# Shaping a minibinder for a Mesotoga cytoplasmic protein

The target is a cytoplasmic protein from an unclassified Mesotoga, or possibly one domain of it.

Target sequence: MERVTVTIEASMEGAVDSFLIRRHGDVESLKEAIVADDFERMGKIAEFMKNEGSCCGFDLISSLGAKLSFAASEKNRLAAEICVDILNWYMTRIRTEIFGEG

Starting minibinder, 89 residues: DRVREIAANYWRDLVEGVRNGDEELLRTAAYKFAKDVIEARGGGSEEAIEKMADRIVEAVELFMEFKPEIPDIPLSDLMNILVNRINRR

In silico complex, binder last:
């Protein structure tokens, strides 16, 4: 299985963990919004990801947020689903490694 | 899986169509892919085939737009994502 390794300082471990937990929650919220055909909710989550996703070096999250925001604005369900599938793939591949402890 | 077999027949042309900007190759492969899927499901209208083909084109274009940002994602995983969405119904 292919991994995406992100190196973080030990002092930042809690903040990065909290950020990733929230992004996993966003993926689940997006899946719910897709089932409900709720493009307004998709757009709100996507805009947040677009603006905040680059926090801690996760630029793909911001890029996917921008693409998802556009898909939601056009009510393009397939494009939205594809963006969420790619995001889910990414979130399941992230692995953090800790440096700076000595 | 019948849809995965059909996808495998056209996947190379879909990817190359996007990579090379070859709109005719892309649209032809997407149309044939959609047509084969709908025929395997017992047939459908030309409108249904064209609608599915348009969505295949859009999905592959999105995959190839993001592939450079995630160079380690295998093309086969991208194909499987597409197949799973088509198999939804």
């Amino acid at each position: 299985m292919e991994r995406v390794t992100v190196t973080i300082e030990a002092s930042m471990e809690g903040a990065v963990d909290s950020f990733l937990i929230r992004r996993h929650g966003d993926v689940e919220s997006l899946k719910e919004a897709i089932v409900a055909d709720d493009f307004e909710r998709m757009g709100k989550i996507a805009e947040f990801m677009k603006n905040e996703g680059s926090c801690c070096g996760f630029d793909l999250i911001s890029s996917l947020g921008a693409k998802l925001s556009f898909a939601a604005s056009e009510k393009n369900r397939l494009a939205a689903e594809i963006c969420v599938d790619i995001l889910n793939w990414y979130m399941t591949r992230i692995r953090t490694e800790i440096f700076g402890e000595g | 899986d019948r849809v995965r077999e059909i996808a495998a027949n056209y996947w190379r042309d879909l990817v190359e169509g996007v990579r090379n900007g070859d709109e005719e190759l892309l649209r032809t492969a997407a149309y044939k892919f959609a047509k084969d899927v709908i025929e395997a499901r017992g047939g459908g209208s030309e409108e249904a085939i064209e609608k599915m083909a348009d969505r295949i084109v859009e999905a592959v274009e999105l995959f190839m737009e993001f592939k450079p940002e995630i160079p380690d994602i295998p093309l086969s995983d991208l194909m499987n994502i597409l197949v799973n969405r088509i198999n939804r119904r």

The site is mostly helical. The target's L60, L64, L78, A79, I82, I86 and W89 offer a nonpolar surface, accompanied by charged K67, E81, D85 and R93 and by residues near the N-terminus. The binder faces it with helix 3, helix 4 and the loop between them.

All structures and outcomes here come from prediction rather than experiment. Each design makes substitutions in the running best binder, initially the starting sequence, and is compared with it.

## Design 1

What happens when helix 4 takes D77F and R85H?

Result: The pair is predicted to be neutral and is not kept. F77 rests against target W89, which the aspartate only grazed. H85 gives up arginine's salt bridge to target D85, but meets target L78 and hydrogen-bonds to E81. These gains and losses may cancel.

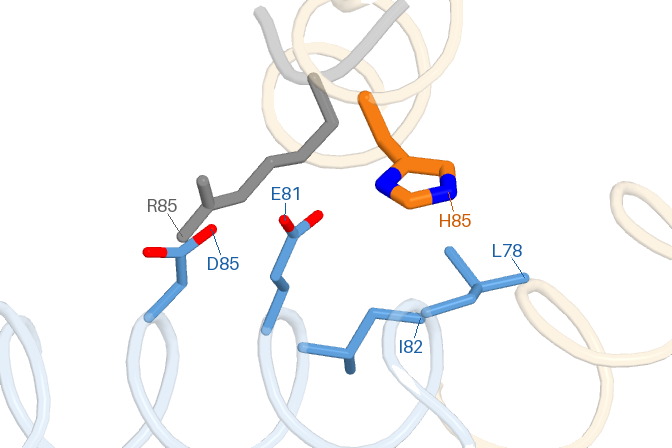
R85H beside target L78, E81, I82 and D85, with the old side chain gray, the new one orange and target residues blue. Only one of the repeated predictions is pictured each time, with dashes for its possible hydrogen bonds; the text follows the consensus of the predictions, so the two can differ.

## Design 2

How does helix 3 respond to L62E with F66Y?

Result: The design ranks far lower and is dropped. L62 had covered target A79 and I82, and F66 target K67 and I86, but the variant cannot be placed reliably. Burying a carboxylate against nonpolar residues is a plausible cost, though the tyrosine may contribute too.

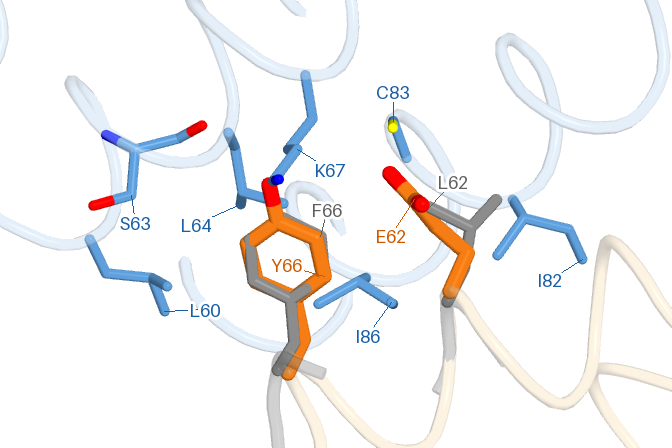
F66Y and L62E laid onto the earlier design's pose, near target K67, I82 and I86.

## Design 3

Do E58G and E65I, replacing two helix 3 glutamates, change the ranking?

Result: It stays about level, and the running best stands. E58 had no consistent partner, and glycine only brushes target L78. Position 65 loses a faint touch on target K67. Neither glutamate appears to contribute much in this background.

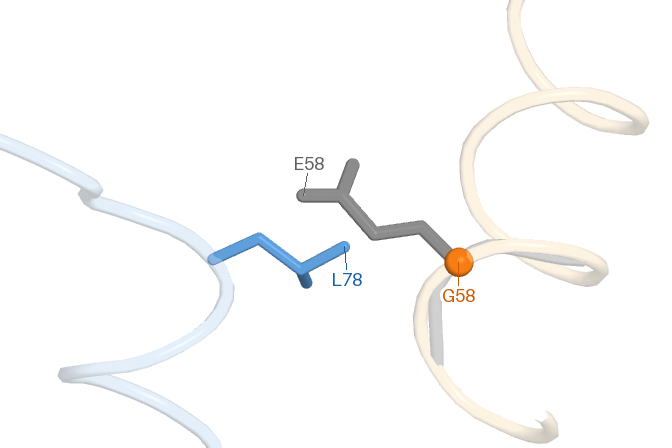
E58G near target L78, with the old binder laid onto the new pose.

## Design 4

What comes of A59Y in helix 3 and D72R in the loop?

Result: The combination is neutral in silico and is set aside. Tyrosine lies against target L78 and I82, which alanine scarcely reached, yet the extra contact brings no evident advantage. Arginine, like the aspartate before it, only skims target W89.

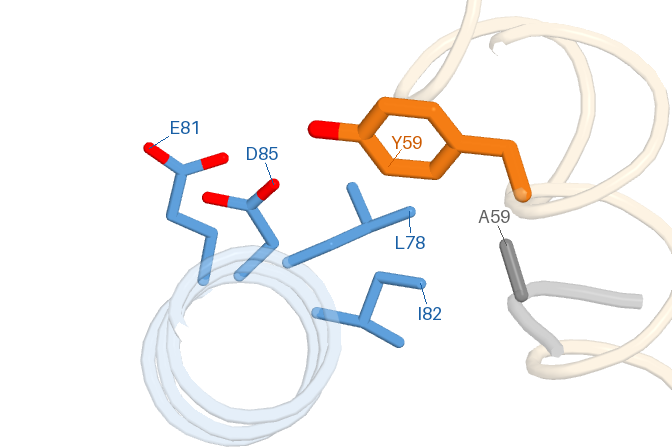
A59Y with target L78, E81, I82 and D85.

## Design 5

What does F63Y do alone in helix 3?

Result: It ranks about the same, so phenylalanine stays. Tyrosine keeps the contact with target I82 and adds I86, while binder I81 reaches target W89. The added hydroxyl seems to be tolerated here.

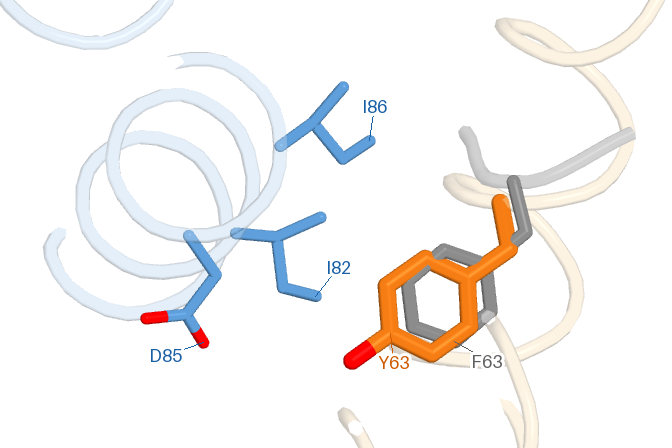
F63Y beside target I82, D85 and I86.

## Design 6

How do E65Y and F66I in helix 3 fare alongside D72R in the loop?

Result: They underperform in silico and are discarded. Previously F66 lay against target K67 and I86, while E65 and D72 made only glancing contacts. The variant has no dependable pose, so contacts cannot show which substitution is responsible.

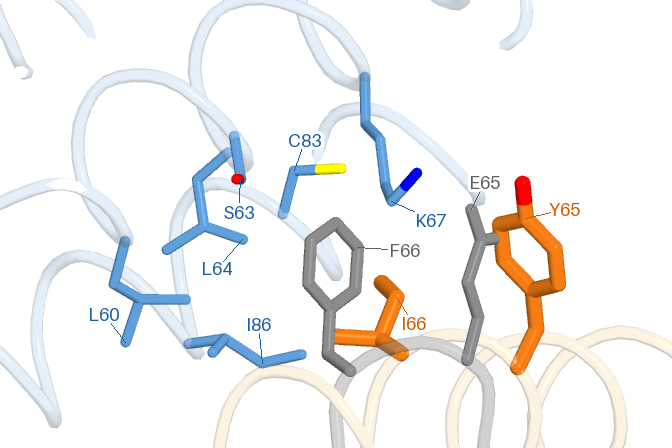
F66I and E65Y with target residues including L64, K67 and I86.

## Design 7

What is the effect of I73F in the loop?

Result: The substitution is predicted to be neutral and is not adopted. Both side chains sit against target W89, suggesting that its indole accepts an aliphatic or an aromatic partner. New contacts from binder L62 to target K67 and binder R85 to target L78 make no clear difference.

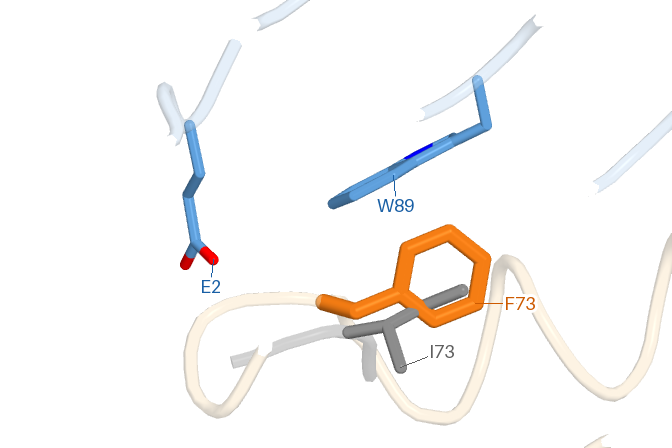
I73F near target E2 and W89.

## Design 8

What follows from A59R and F66D in helix 3, plus I73M in the loop?

Result: This set is predicted to be strongly deleterious and is rejected. A59 had been at the edge of target L78 and I82, F66 on target K67 and I86, and I73 on target W89. No trustworthy pose remains. Aspartate at 66 would put a charge on a largely nonpolar patch, a likely penalty, although its effect is not isolated.

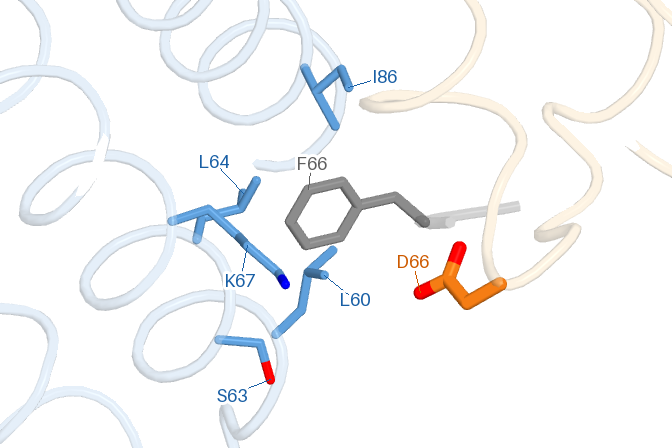
F66D laid onto the earlier design's pose, among target L60, S63, L64, K67 and I86.

## Design 9

Where does the loop substitution D72Q rank by itself?

Result: It ranks far higher and becomes the running best. Aspartate hardly reached target W89, whereas glutamine settles against target E2 and V4. Elsewhere, binder L62 meets target K67, binder F66 meets target L60, and binder E69 hydrogen-bonds to target S63. One more methylene may provide the reach to the target's N-terminal segment. Length alone seems insufficient, since arginine made no such contact in design 4.

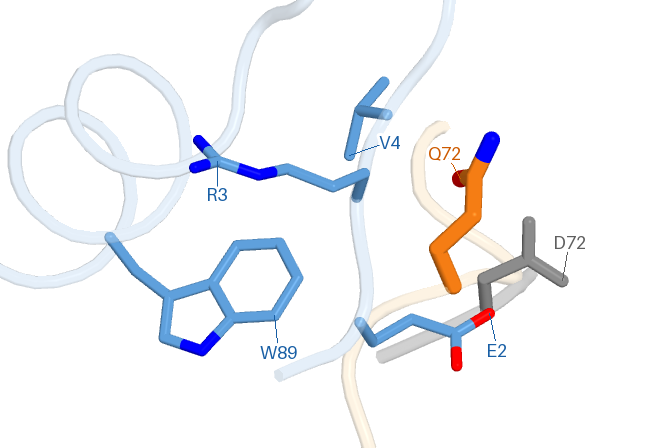
D72Q with target E2, R3, V4 and W89.

## Design 10

What if phenylalanine enters both helix 3 and the loop, as L62F and P74F?

Result: The pair underperforms by a wide margin in silico and is not retained. Position 62 keeps target I82 but exchanges K67 and A79 for C83. Position 74 moves from target W89 to E2. Binder I70 and D77 also lose contacts with W89, although binder I81 gains one. Removing proline may unsettle the loop, but the two substitutions are not separated here.

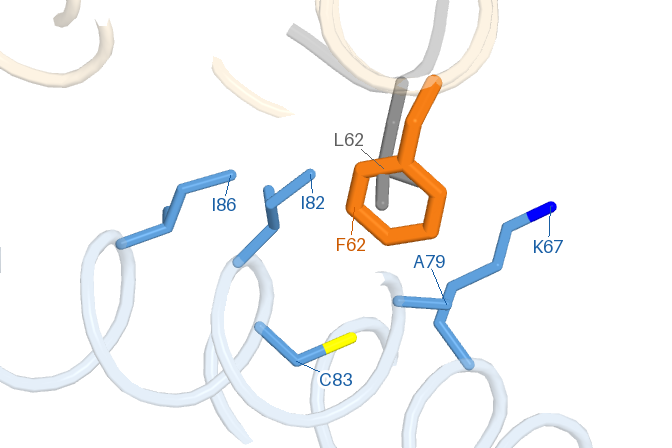
L62F among target K67, A79, I82, C83 and I86.

## Design 11

How do R55D in helix 3, Q72E in the loop and R85Y in helix 4 compare?

Result: Together they are predicted to be beneficial, and all three carry forward. D55 still touches target L78, and E72 keeps target V4 while leaving E2. Y85 lays its ring against target L78 and E81, and binder R88 takes over the salt bridges to target E81 and D85. Adding nonpolar coverage while preserving charge pairing may explain the gain, though no single substitution can claim it. A negative charge at 72 is evidently acceptable.

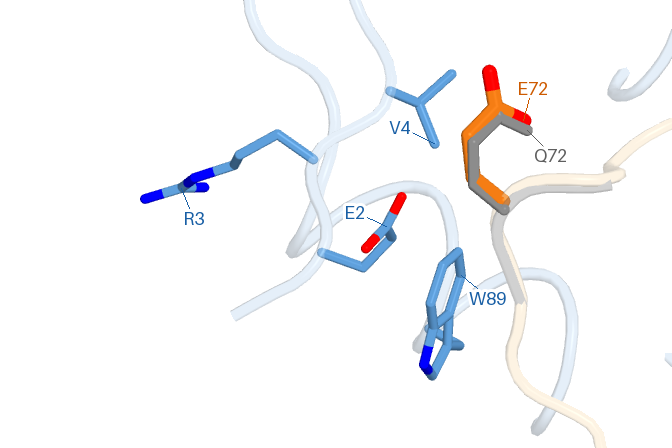
Q72E beside target E2, R3, V4 and W89.

## Design 12

What does F66Y do in helix 3 with no accompanying substitution?

Result: It ranks lower, and F66 remains. Phenylalanine nestled among target L60, S63, L64, K67 and I86. Tyrosine keeps K67 and I86 and reaches C83, but leaves the others, and binder I70 loses target W89. The hydroxyl probably fits poorly into this leucine-lined patch.

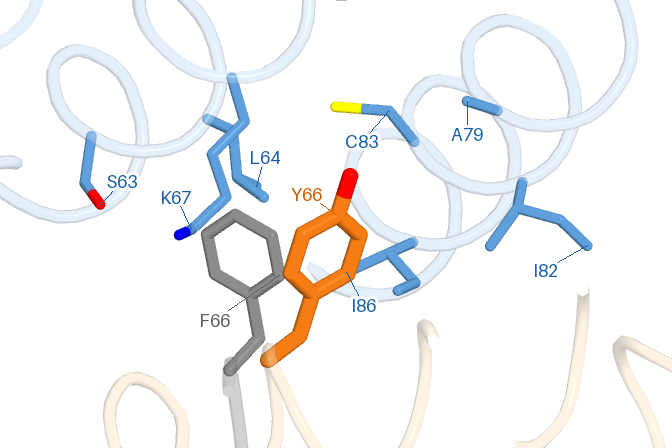
F66Y with target residues including S63, L64, K67, C83 and I86.

## Design 13

What is the outcome of F63L in helix 3 with R89Q at the C-terminus?

Result: The design outperforms the running best in silico and replaces it. Leucine touches target I86 as well as I82, and binder Y85 gains target I82. Q89 sacrifices a salt bridge to target E81 but removes a positive charge near target R77. Either a closer nonpolar fit or reduced repulsion could account for the improvement.

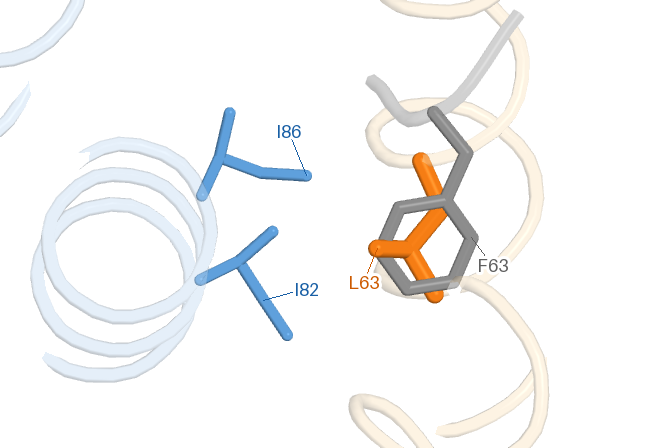
F63L beside target I82 and I86.

## Design 14

How does F66I fare alone in helix 3?

Result: The prediction is neutral, so phenylalanine is kept. Isoleucine contacts the same target residues, L64, K67 and I86, suggesting that a nonpolar side chain can serve without a ring. Design 6 may therefore have suffered from its other substitutions or its different background.

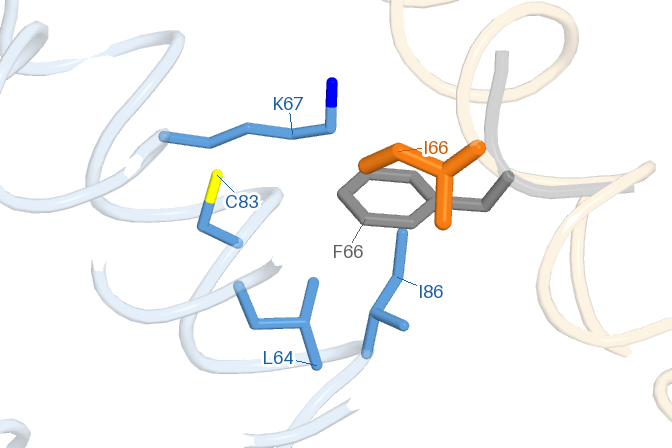
F66I among target L64, K67, C83 and I86.

## Design 15

What changes with L62Y in helix 3 and Y85F in helix 4?

Result: The design ranks level with the running best, which stays. Y62 covers target A79 and I82 as leucine did, and F85 preserves the contacts with target L78, E81 and I82. The ring at 85 thus appears to matter more than its hydroxyl.

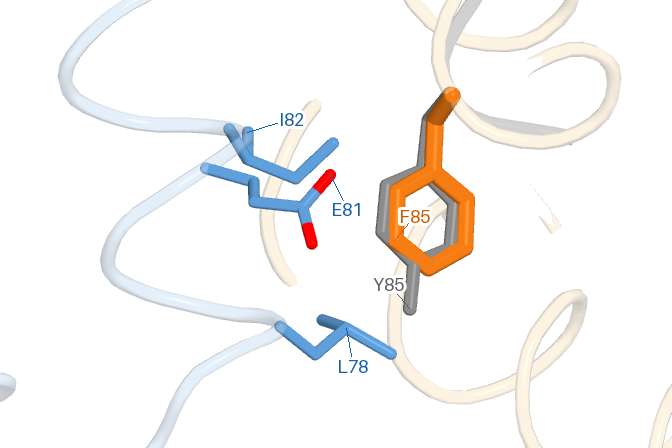
Y85F with target L78, E81 and I82.

## Design 16

Where do F66Y in helix 3, I70W in the loop and I81R in helix 4 leave the binder?

Result: They are predicted to be deleterious, and none is kept. The pose shifts. Y66 hydrogen-bonds to target S63, W70 trades target L60 for I86, and R81 only grazes target D85, where isoleucine lay against both D85 and I86. Binder A59 and L62 also lose target I82. Added bulk and charge may displace helix 3, but the blame cannot be divided.

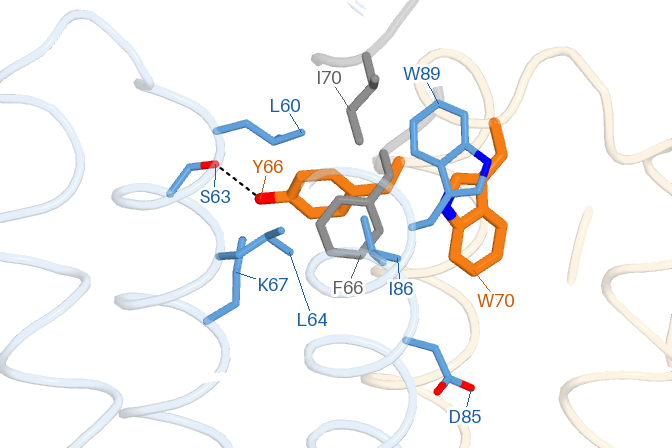
F66Y and I70W with target residues including L60, S63, I86 and W89.

## Design 17

What happens when helix 3 receives L63F and E65M?

Result: This design ranks lower and is left behind. F63 loses target I86, and binder Y85 loses target I82, reversing gains from design 13. Methionine touches target K67 but cannot replace glutamate's salt bridge. Either substitution could be costly.

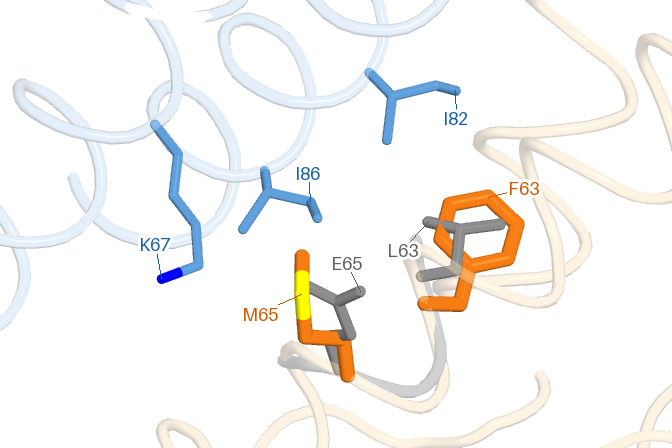
L63F and E65M near target K67, I82 and I86.

## Design 18

How do E58F and L62F in helix 3 combine with I73M in the loop?

Result: They are neutral in silico and do not carry forward. F58 gives up a hydrogen bond to target N76 and adds A79, F62 adds target K67 and C83, and M73 adds target I86. Contacts lost by binder A59, L63 and P74 may offset this. The tolerance of F62 here points toward P74F as the problem in design 10, without proving it.

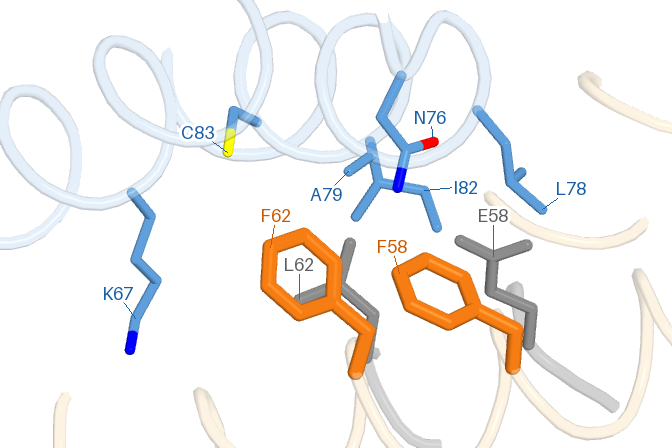
L62F and E58F with target K67, N76, L78, A79, I82 and C83.

## Design 19

What is the effect of shortening two helix 3 residues through E58D and E69G?

Result: The pair is predicted to be neutral, leaving the running best unchanged. D58 stays on target L78 but loses the hydrogen bond to N76, and G69 loses the one to target S63. These bonds seem dispensable, although new contacts from binder L62 and F66 may compensate.

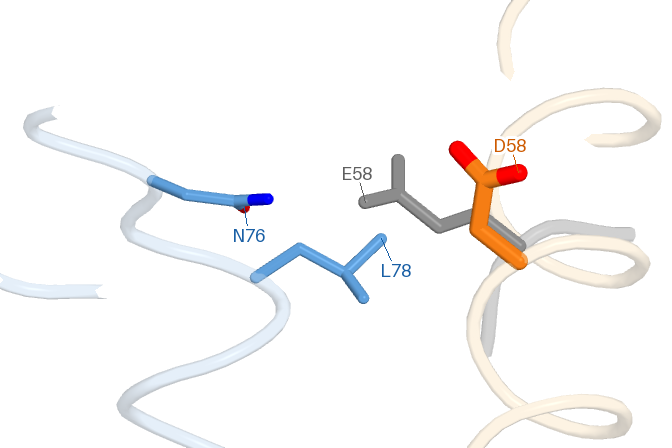
E58D beside target N76 and L78.

## The best design and what the target favors

Design 13 is the best overall and ranks far higher than the start, with a confidently predicted interface. It differs from the starting sequence by R55D, F63L, D72E, R85Y and R89Q.

Final sequence: DRVREIAANYWRDLVEGVRNGDEELLRTAAYKFAKDVIEARGGGSEEAIEKMADDIVEAVELLMEFKPEIPEIPLSDLMNILVNYINRQ

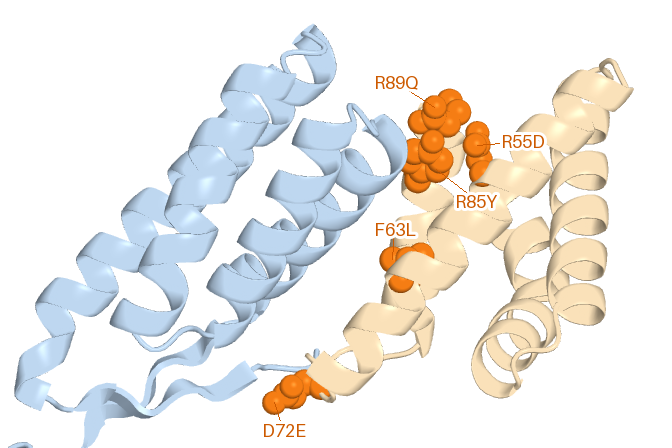
The whole final complex, with the target pale blue, the binder pale orange and side chains that differ from the start as orange spheres.

The predictions favor a nonpolar core, with binder positions 62, 63 and 66 covering target L64, A79, I82 and I86. Position 62 accepts leucine and, in some combinations, an aromatic ring. Leucine at 63 accompanies the higher rankings, and 66 suits phenylalanine or isoleucine. Binder I70, I73 and I81 extend this surface over target L60, W89 and I86.

Around the core, the clearest preference is for a medium-length polar side chain at 72, glutamine or glutamate, that reaches target V4. The best model also places a ring at 85 against target L78 and pairs binder E65, D77 and R88 with target K67, R93 and the E81/D85 pair, respectively.

The predictions disfavor tyrosine at 66. With less certainty, because the substitutions came in groups, they also argue against charges at 62, 66 or 81, tryptophan at 70, and replacing P74. Extra contact alone often leaves the ranking unchanged, so the favored binder preserves its nonpolar core while reaching the edges of the site.